A nanobody against a fish exodeoxyribonuclease III

The target is exodeoxyribonuclease III from Clupeocephala, a large group of bony fishes; the sequence used here may be only one domain of the protein. Enzymes of this family cut DNA.

Target sequence: MRNITLVSMNVNGMNNPIKRSKVILKMRKLNANAIYLQETHLSQEDKLKKFGYRNSYYSTSKKSRKREVAILIKNSVNFECSREIRDSEGRYIIVRGKLEGEAVTLINLYIPPESNQQNVKTLLTTVMSESEGTVLCAGDFNVVFDHRIDTTRTNRSKNSLRLKISLN

The binder is a nanobody, a single antibody domain that binds mainly through three loops, CDR1 to CDR3. Residues of both chains are numbered sequentially from the first one shown.

Starting nanobody: QVQLVESGGGLVQAGGSLRLSCAASRSISGFIGMGWYRQAPGKQRELVADIFGGGNTNYADSVKGRFTIARDNAKNTAYLQMNSLKPEDTAVYYCNALLPSGILQILWGQGTQVTVSS

Structure prediction before any mutation:
Amino acid sequence: MRNITLVSMNVNGMNNPIKRSKVILKMRKLNANAIYLQETHLSQEDKLKKFGYRNSYYSTSKKSRKREVAILIKNSVNFECSREIRDSEGRYIIVRGKLEGEAVTLINLYIPPESNQQNVKTLLTTVMSESEGTVLCAGDFNVVFDHRIDTTRTNRSKNSLRLKISLN
Amino acid sequence: QVQLVESGGGLVQAGGSLRLSCAASRSISGFIGMGWYRQAPGKQRELVADIFGGGNTNYADSVKGRFTIARDNAKNTAYLQMNSLKPEDTAVYYCNALLPSGILQILWGQGTQVTVSS
């Protein structure tokens, strides 16, 4: 049985080198093997590979030209990417491949708090339709899944998630 | 753990009707969405219809006006009513569901064959 520690965190910007180091230190303290980051705001220069994440995948917002969501796989984890599907608006990144030999679909989804119902539906339809194998879909959803409340605000400091996942 | 079981597929003549069922092993009232997809031999899997919380539906252009998706929370089942079937609708039909569970959980059924003969 192979265990993967998945951590998802909305970092609300990490282009600042001090903030970036703090995020990386936290991922190490959490023993994170697979890391989903939202609102990274990183420039096109990829500064995360040198911290032990050579398998890193980004979606960049065309409007801001910043990488908004990222999936990072720790170097010690065997990952072979077979397909990468990027959102042109930086709201999701979908990566299919083999994680420790098991077919997986990794999905980091950020739903902006200002999204209307149609935009949320479109994002959810996309992630449902593109899933194959074992699906690891996490992120910052901001979305209220209660149909009576069509609001997207959440407390971002509470959008960290750490899960241990057993692969077959 | 939640399981999805499709039923209702089979052989039908063109112009006929079928109703596909996707039964969940527990309550669907908390599901964010459910959908029906189909895959014909040699083709990519495509969305047929989906339904989200609040009753919002979406249909592929090729099935609008002929197919209807619905949820029955009392029976923990989503339905795809397929009317005016055409040979082009022949495919394996799959149900999926999206659930909140720490992460967003996406579940797929095993599929049910629909064959439409001339």
């Amino acid at each position: 049985m192979r265990n993967i520690t998945l951590v998802s965190m909305n970092v609300n910007g990490m282009n600042n080198p001090i903030k970036r180091s703090k995020v990386i230190l936290k991922m190490r303290k959490l023993n994170a093997n697979a890391i989903y980051l939202q609102e990274t705001h990183l420039s096109q220069e990829d500064k995360l590979k040198k911290f032990g994440y050579r398998n890193s995948y980004y979606s960049t917002s065309k409007k801001s030209r910043k990488r908004e969501v990222a999936i990072l796989i720790k170097n010690s984890v065997n990952f072979e990417c077979s397909r990468e599907i990027r959102d042109s608006e930086g709201r999701y990144i979908i990566v299919r491949g083999k994680l420790e030999g098991e077919a997986v679909t990794l999905i980091n989804l950020y739903i902006p708090p200002e999204s209307n119902q149609q935009n949320v539906k479109t994002l959810l339809t996309t992630v449902m339709s593109e899933s194959e194998g074992t699906v690891l879909c996490a992120g910052d959803f901001n979305v209220v899944f209660d149909h009576r409340i069509d609001t997207t605000r959440t407390n971002r400091s509470k959008n960290s998630l750490r899960l241990k996942i057993s692969l077959n | 753990q939640v399981q999805l079981v499709e039923s209702g597929g089979g052989l039908v003549q063109a112009g006929g009707s079928l109703r596909l069922s996707c039964a969940a092993s527990r309550s669907i009232s908390g599901f964010i969405g459910m959908g029906w997809y189909r895959q014909a031999p040699g083709k990519q899997r495509e969305l047929v219809a989906d339904i989200f919380g609040g009753g919002n539906t979406n249909y592929a252009d090729s099935v609008k006006g002929r197919f209807t998706i619905a949820r029955d929370n009392a029976k923990n089942t989503a339905y795809l009513q397929m009317n005016s079937l055409k040979p082009e609708d022949t495919a394996v039909y799959y149900c999926n569901a999206l659930l909140p569970s720490g992460i967003l959980q996406i579940l797929w059924g095993q599929g049910t064959q629909v064959t439409v003969s001339s």

All the structures and binding outcomes described here were computed, not measured in a laboratory. The site combines a helix (Lys121 to Ser129), the strand residues Val135 to Ala138 and Phe141, and loops that include Phe145, Asp146 and Asp150. It is largely greasy, with charged and polar groups around it. In the starting model, the binder's CDR3 supplied most of the greasy contacts: Leu98 met Leu124 and Met128, Ile103 met Ala138 and Leu163, and Ile106 met Val127, Ser131 and Val135. Leu104 paired backbone to backbone with Cys137. From CDR2, Phe52 lay against Lys121, Leu124 and Met128, while Asp50 hydrogen-bonded to Thr125.

The first variant put isoleucine in place of both Asn96 and Ala97 in CDR3, and it was a much poorer predicted binder than the starting design. Asn96 had rested against the target's Met128, with Ala97 only grazing it. With both mutations the model no longer settled on a reliable complex. Two bulkier, greasy side chains may have suited this spot badly, though the pair cannot be separated.

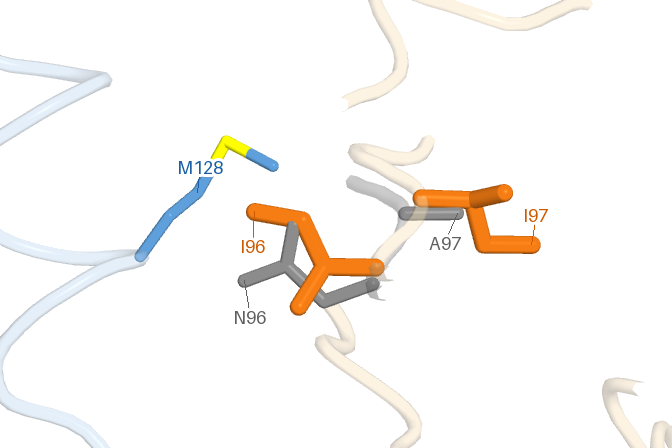
Isoleucine in place of Asn96 and Ala97, laid onto the earlier design's pose, with the old side chains in gray, the new ones in orange and the target's Met128 in blue. In every panel, a dashed line is a polar contact in that particular model; some don't hold up in repeat predictions, and the text doesn't count them.

Next came tryptophan in place of Gly33 in CDR1, together with proline in place of Leu104 in CDR3. The predicted effect was strongly negative. Gly33 had made slight contact with Met128; Leu104 had paired with the backbone of Cys137 and covered Phe141 and Phe145. No trustworthy arrangement remained. Proline lacks the backbone NH that such pairing often uses, which may have contributed, as may the bulk of tryptophan.

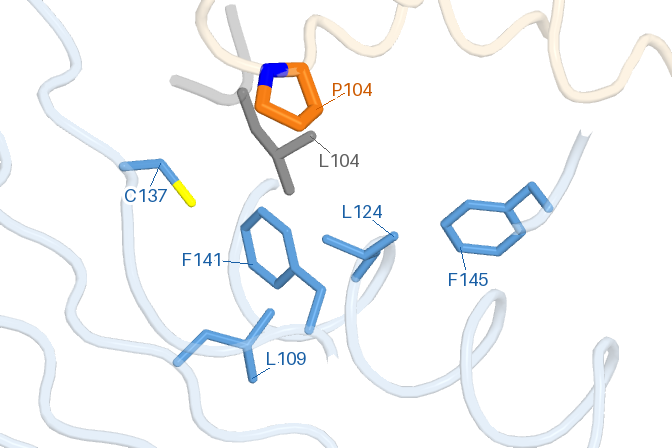
Proline in place of Leu104, near the target's Leu109, Leu124, Cys137, Phe141 and Phe145.

The third variant carried aspartate in place of Ile32 in CDR1 and arginine in place of Gly102 in CDR3. By the model it was far less likely to bind. Asp32 still lay against Phe145, and Arg102 found only glancing contacts, with Phe141, Ser160 and Leu161. The nanobody shifted on the target, and Ile106 lost Ser131 and Val135. A charge facing greasy Phe145 is one plausible cause.

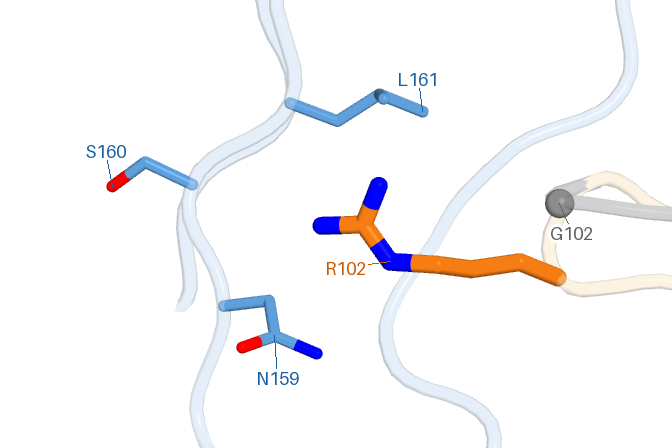
Arginine in place of Gly102, with the old binder laid onto the new pose, near the target's Asn159, Ser160 and Leu161.

Glutamine in place of Asn58 in CDR2 was then joined with alanine in place of Asn96, giving a poorer predicted binder. Gln58 gained hydrogen bonds to Gln118 and Thr125, where Asn58 had only brushed Lys121. Yet Ala96 kept just a trace of the Met128 contact, Phe52 lost Met128, and Ile106 lost Val127 and Ser131. The new polar bonds apparently did not repay those losses.

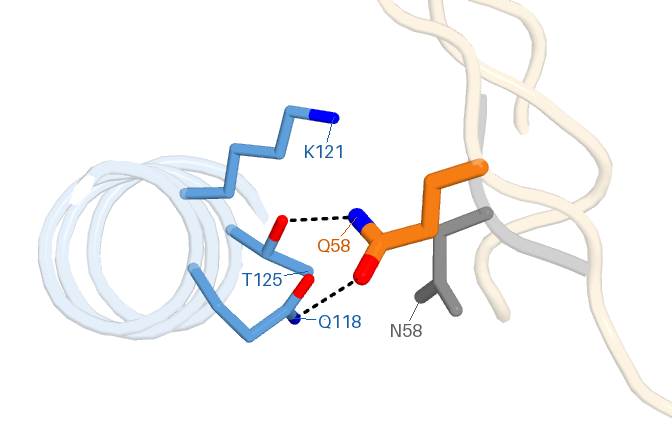
Glutamine in place of Asn58, near the target's Gln118, Lys121 and Thr125.

Two CDR2 mutations followed: aspartate in place of Gly54 and serine in place of Asn56. This variant was a better predicted binder, and both mutations were carried forward. Gly54 had made slight contact with His147, and Asn56 with Gln117 and Lys121. Now Asp54 formed a salt bridge with Lys121 and Ser56 a hydrogen bond to the same lysine, at the cost of Phe52's contact with Met128. Opposite charges probably helped, but serine's share is unknown.

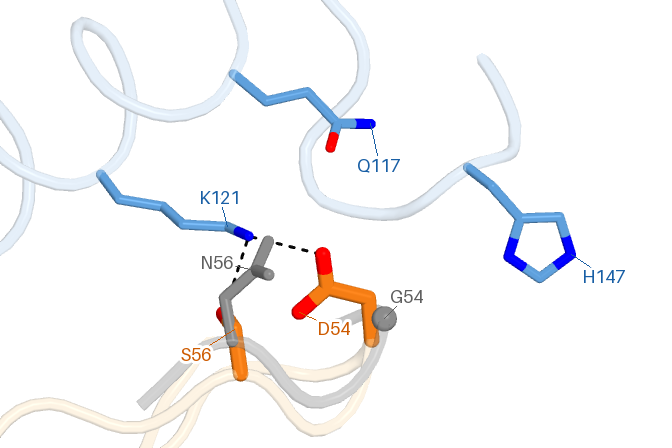
Aspartate in place of Gly54 and serine in place of Asn56, near the target's Gln117, Lys121 and His147.

Threonine in place of Pro100 and leucine in place of Ile106, both in CDR3, made binding much less likely by the model. Position 100 had no steady contact before or after. Leu106 kept Met128, Ser131 and Val135 but lost Val127; elsewhere, Ile103 let go of Ala138 and Trp108 lost its hydrogen bond to Ser131. Leucine is as greasy as isoleucine but differently shaped, so fit may matter here. The contacts do not fully explain so large a drop.

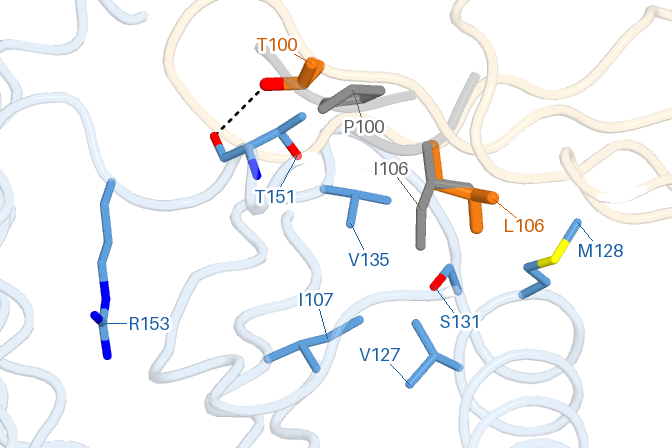
Leucine in place of Ile106 and threonine in place of Pro100, near the target's Ile107, Val127, Met128, Ser131, Val135, Thr151 and Arg153.

The next variant had aspartate in place of Asn96 and tyrosine in place of Ile106. It was a much poorer predicted binder, with the interface no longer reliably modelled. Asn96 had touched Met128, and Ile106 had sat among Val127, Met128, Ser131 and Val135. A negative charge beside Met128 and a larger, more polar ring among greasy residues are both plausible problems.

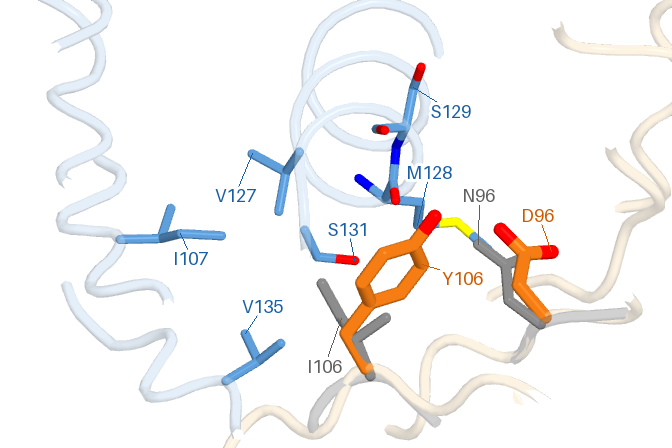
Tyrosine in place of Ile106 and aspartate in place of Asn96, laid onto the earlier design's pose, near the target's Ile107, Val127, Met128, Ser129, Ser131 and Val135.

Serine in place of Phe52 came with tyrosine in place of Ser101 in CDR3. The predicted effect was strongly negative, and the model lost confidence in how the two proteins meet. Phe52 had covered Lys121 and Leu124, whereas Ser101 had no lasting contact to lose. Small, polar serine cannot offer the same greasy surface, a likely part of the trouble, although Tyr101 was not tested alone.

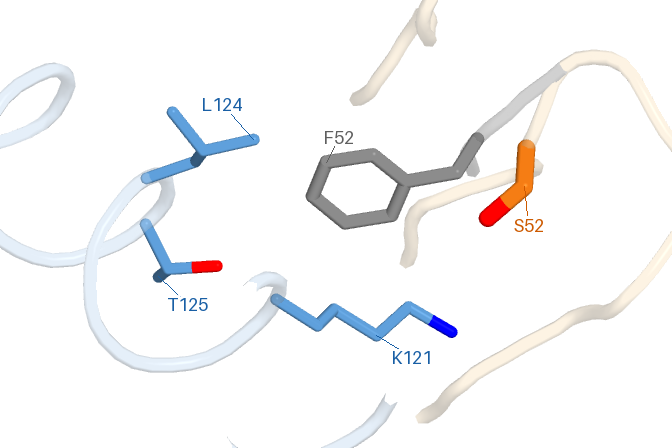
Serine in place of Phe52, near the target's Lys121, Leu124 and Thr125.

Glutamine in place of Gly102 and leucine in place of Ile103 then changed neighboring CDR3 positions. The variant was more likely to bind, by the model, and became the best design so far. Gly102 had only skimmed Arg153 and Leu161, while Gln102 lay along Leu163. Leu103 kept Ala138 and Leu163 and added Leu136 and Cys137. The wider greasy contact probably helped, though the two mutations were not separated.

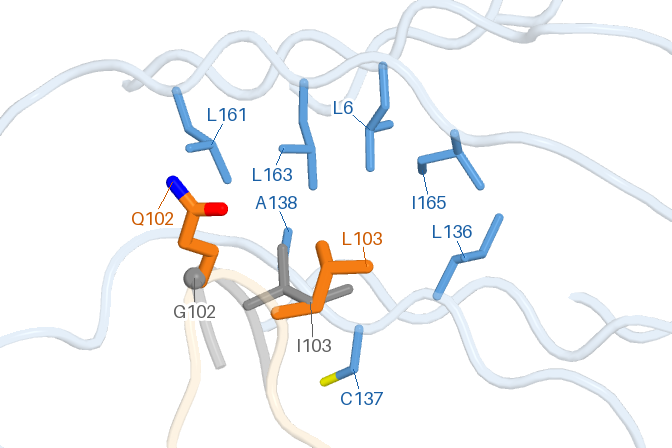
Leucine in place of Ile103 and glutamine in place of Gly102, near the target's Leu6, Leu136, Cys137, Ala138, Leu161, Leu163 and Ile165.

With those mutations kept, arginine replaced Asp54 and phenylalanine replaced Leu98. The result was a much poorer predicted binder. Arg54 gave up the salt bridge with Lys121 for loose contacts around Phe145 and Asp146, and Ser56 lost its bond to that lysine too. Phe98 still covered Leu124 and Met128, but Asn96 lost its hydrogen bond to the backbone of Met128. Two positive charges near each other are a likely part of the cause.

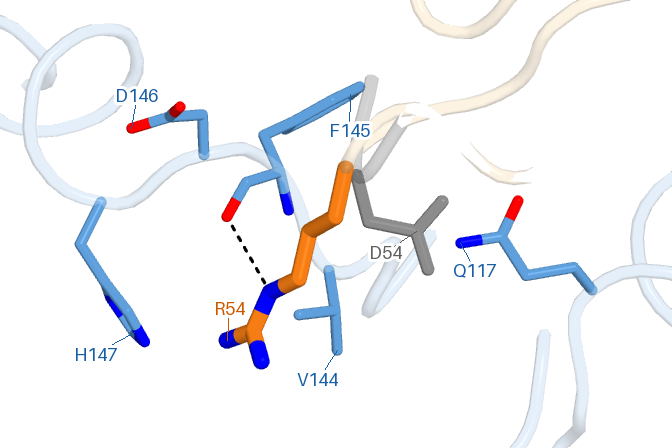
Arginine in place of Asp54, with the old binder laid onto the new pose, near the target's Gln117, Val144, Phe145, Asp146 and His147.

Serine in place of Gly53 in CDR2 was paired with phenylalanine in place of Leu99 in CDR3. This was a better predicted binder, and both mutations stayed. Ser53 hydrogen-bonded to Asp150, where glycine had made no steady contact. Phe52 and Asp54 also gained Phe145, and Ile32 gained Val143. Phe99, like Leu99, had no steady contact with the target. The new polar bond is the more visible explanation, but it does not prove that Phe99 was idle.

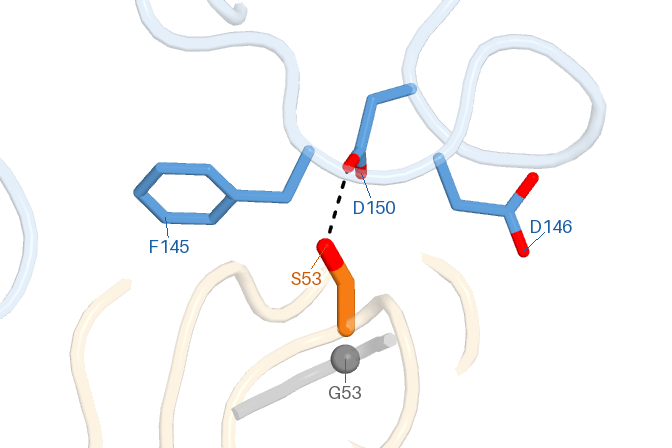
Serine in place of Gly53, near the target's Phe145, Asp146 and Asp150.

Leucine in place of Phe52 and tyrosine in place of Leu104 were tried next, and the predicted effect was negative. Leu52 held Lys121 and Leu124 but lost Phe145. Tyr104 kept the backbone pairing with Cys137 and even added Ile149. Meanwhile the Ser53 bond to Asp150 disappeared, as did contacts from Ile32 and Asp54. Losing an aromatic ring beside Phe145 may have weakened this side.

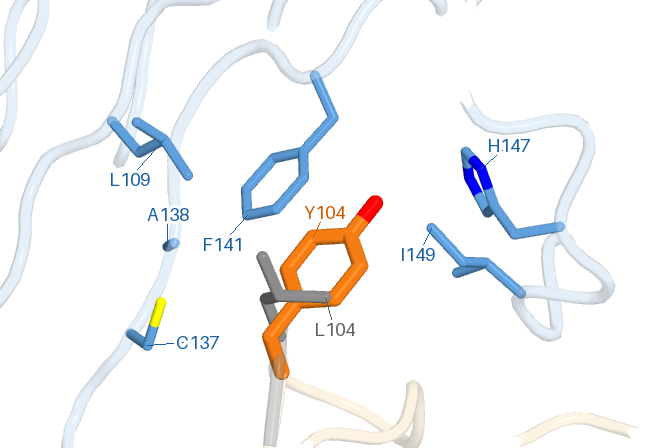
Tyrosine in place of Leu104, near the target's Leu109, Cys137, Ala138, Phe141, His147 and Ile149.

Glutamate in place of Gly35 in CDR1, with phenylalanine in place of Leu98, gave a variant far less likely to bind, by the model. Gly35 had made slight contact with Met128, and Leu98 had covered Leu124 and Met128; afterward no dependable interface was predicted. A bulky charge next to Met128 is a reasonable suspect, but Phe98 may share the blame.

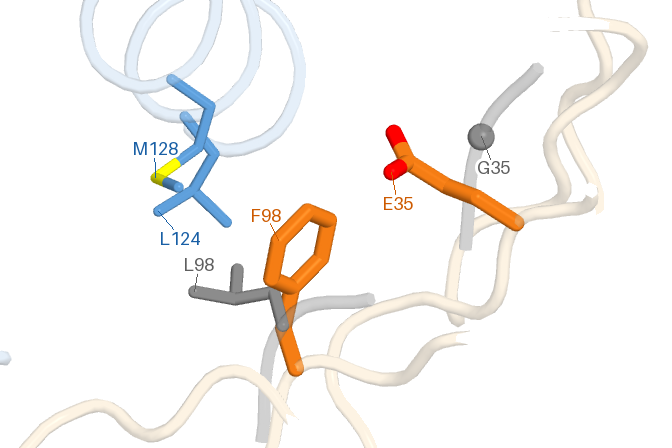
Phenylalanine in place of Leu98 and glutamate in place of Gly35, near the target's Leu124 and Met128.

Threonine in place of Asp50 and glutamate in place of Leu104 made a poorer predicted binder. Thr50 only grazed Thr125, losing the hydrogen bond. Glu104 kept the backbone pairing and its contacts with Cys137 and Phe141, but a charge is a poor match for that greasy surface, which may explain part of the decline. Contacts from Ile32 to Val143 and from Pro100 to Thr154 and Asn155 were also lost.

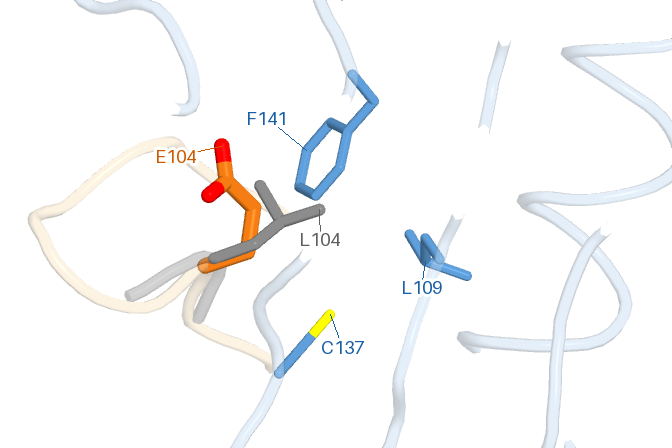
Glutamate in place of Leu104, near the target's Leu109, Cys137 and Phe141.

The last variant had histidine in place of Ser53 and phenylalanine in place of Asn96, and it was a much poorer predicted binder. His53 lost the bond to Asp150. Phe96 still lay against Met128 but could not replace asparagine's hydrogen bond to that residue's backbone. The nanobody shifted, and Asp50 lost Thr125 while Phe52 lost Phe145. Loss of polar bonds is the plainest likely reason.

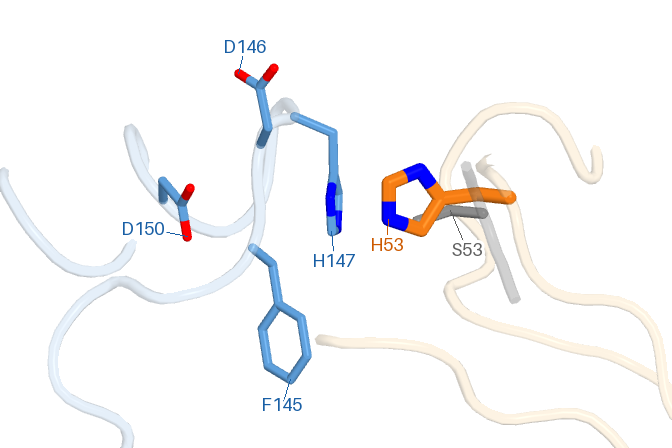
Histidine in place of Ser53, near the target's Phe145, Asp146, His147 and Asp150.

The overall best was therefore the variant with Ser53 and Phe99, which also carried Asp54, Ser56, Gln102 and Leu103 from earlier. It was a far better predicted binder than the starting design, and its modelled interface was confident.

Final nanobody: QVQLVESGGGLVQAGGSLRLSCAASRSISGFIGMGWYRQAPGKQRELVADIFSDGSTNYADSVKGRFTIARDNAKNTAYLQMNSLKPEDTAVYYCNALFPSQLLQILWGQGTQVTVSS

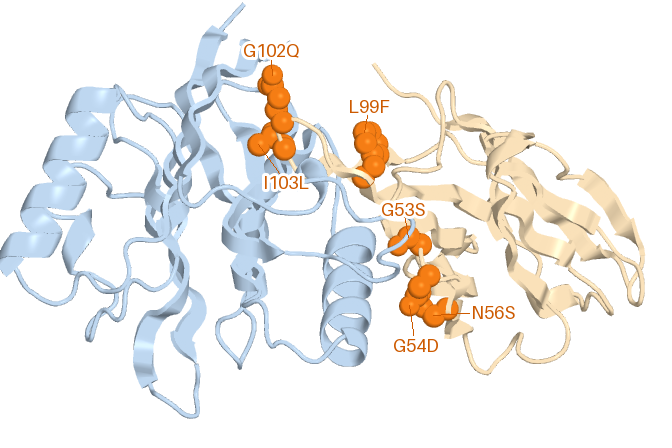
The whole final complex, with the target in pale blue, the binder in pale orange and the side chains that differ from the start as orange spheres.

What this target wants, as far as the predictions go, is a greasy CDR3 framed by well-placed polar groups from CDR2. In CDR3, the predictions favor leucine at 98 and 104 and isoleucine at 106, facing the surface from Leu124 and Met128 across to Val135, Cys137 and Phe141. Leucine at 103 and glutamine at 102 did well together. Asn96 seems worth keeping: isoleucine, alanine, aspartate and phenylalanine all accompanied poorer predictions, though never alone.

In CDR2, the predictions favor an aromatic ring at 52, against Lys121, Leu124 and Phe145, and aspartate at 50, within reach of Thr125. Small serines at 53 and 56 can hydrogen-bond to Asp150 and Lys121, and aspartate at 54 answers the charge of Lys121. In CDR1, Ile32 suits the greasy patch of Val143 and Phe145.

The changes to avoid are a positive charge at 54, a negative one at 32, 35, 96 or 104, proline at 104, and bulk at 33 or 35. Because every variant carried two mutations, these are leanings for single positions rather than settled rules. The extra hydrogen bonds of Gln58 also show that a gained contact does not guarantee a better prediction if others are lost.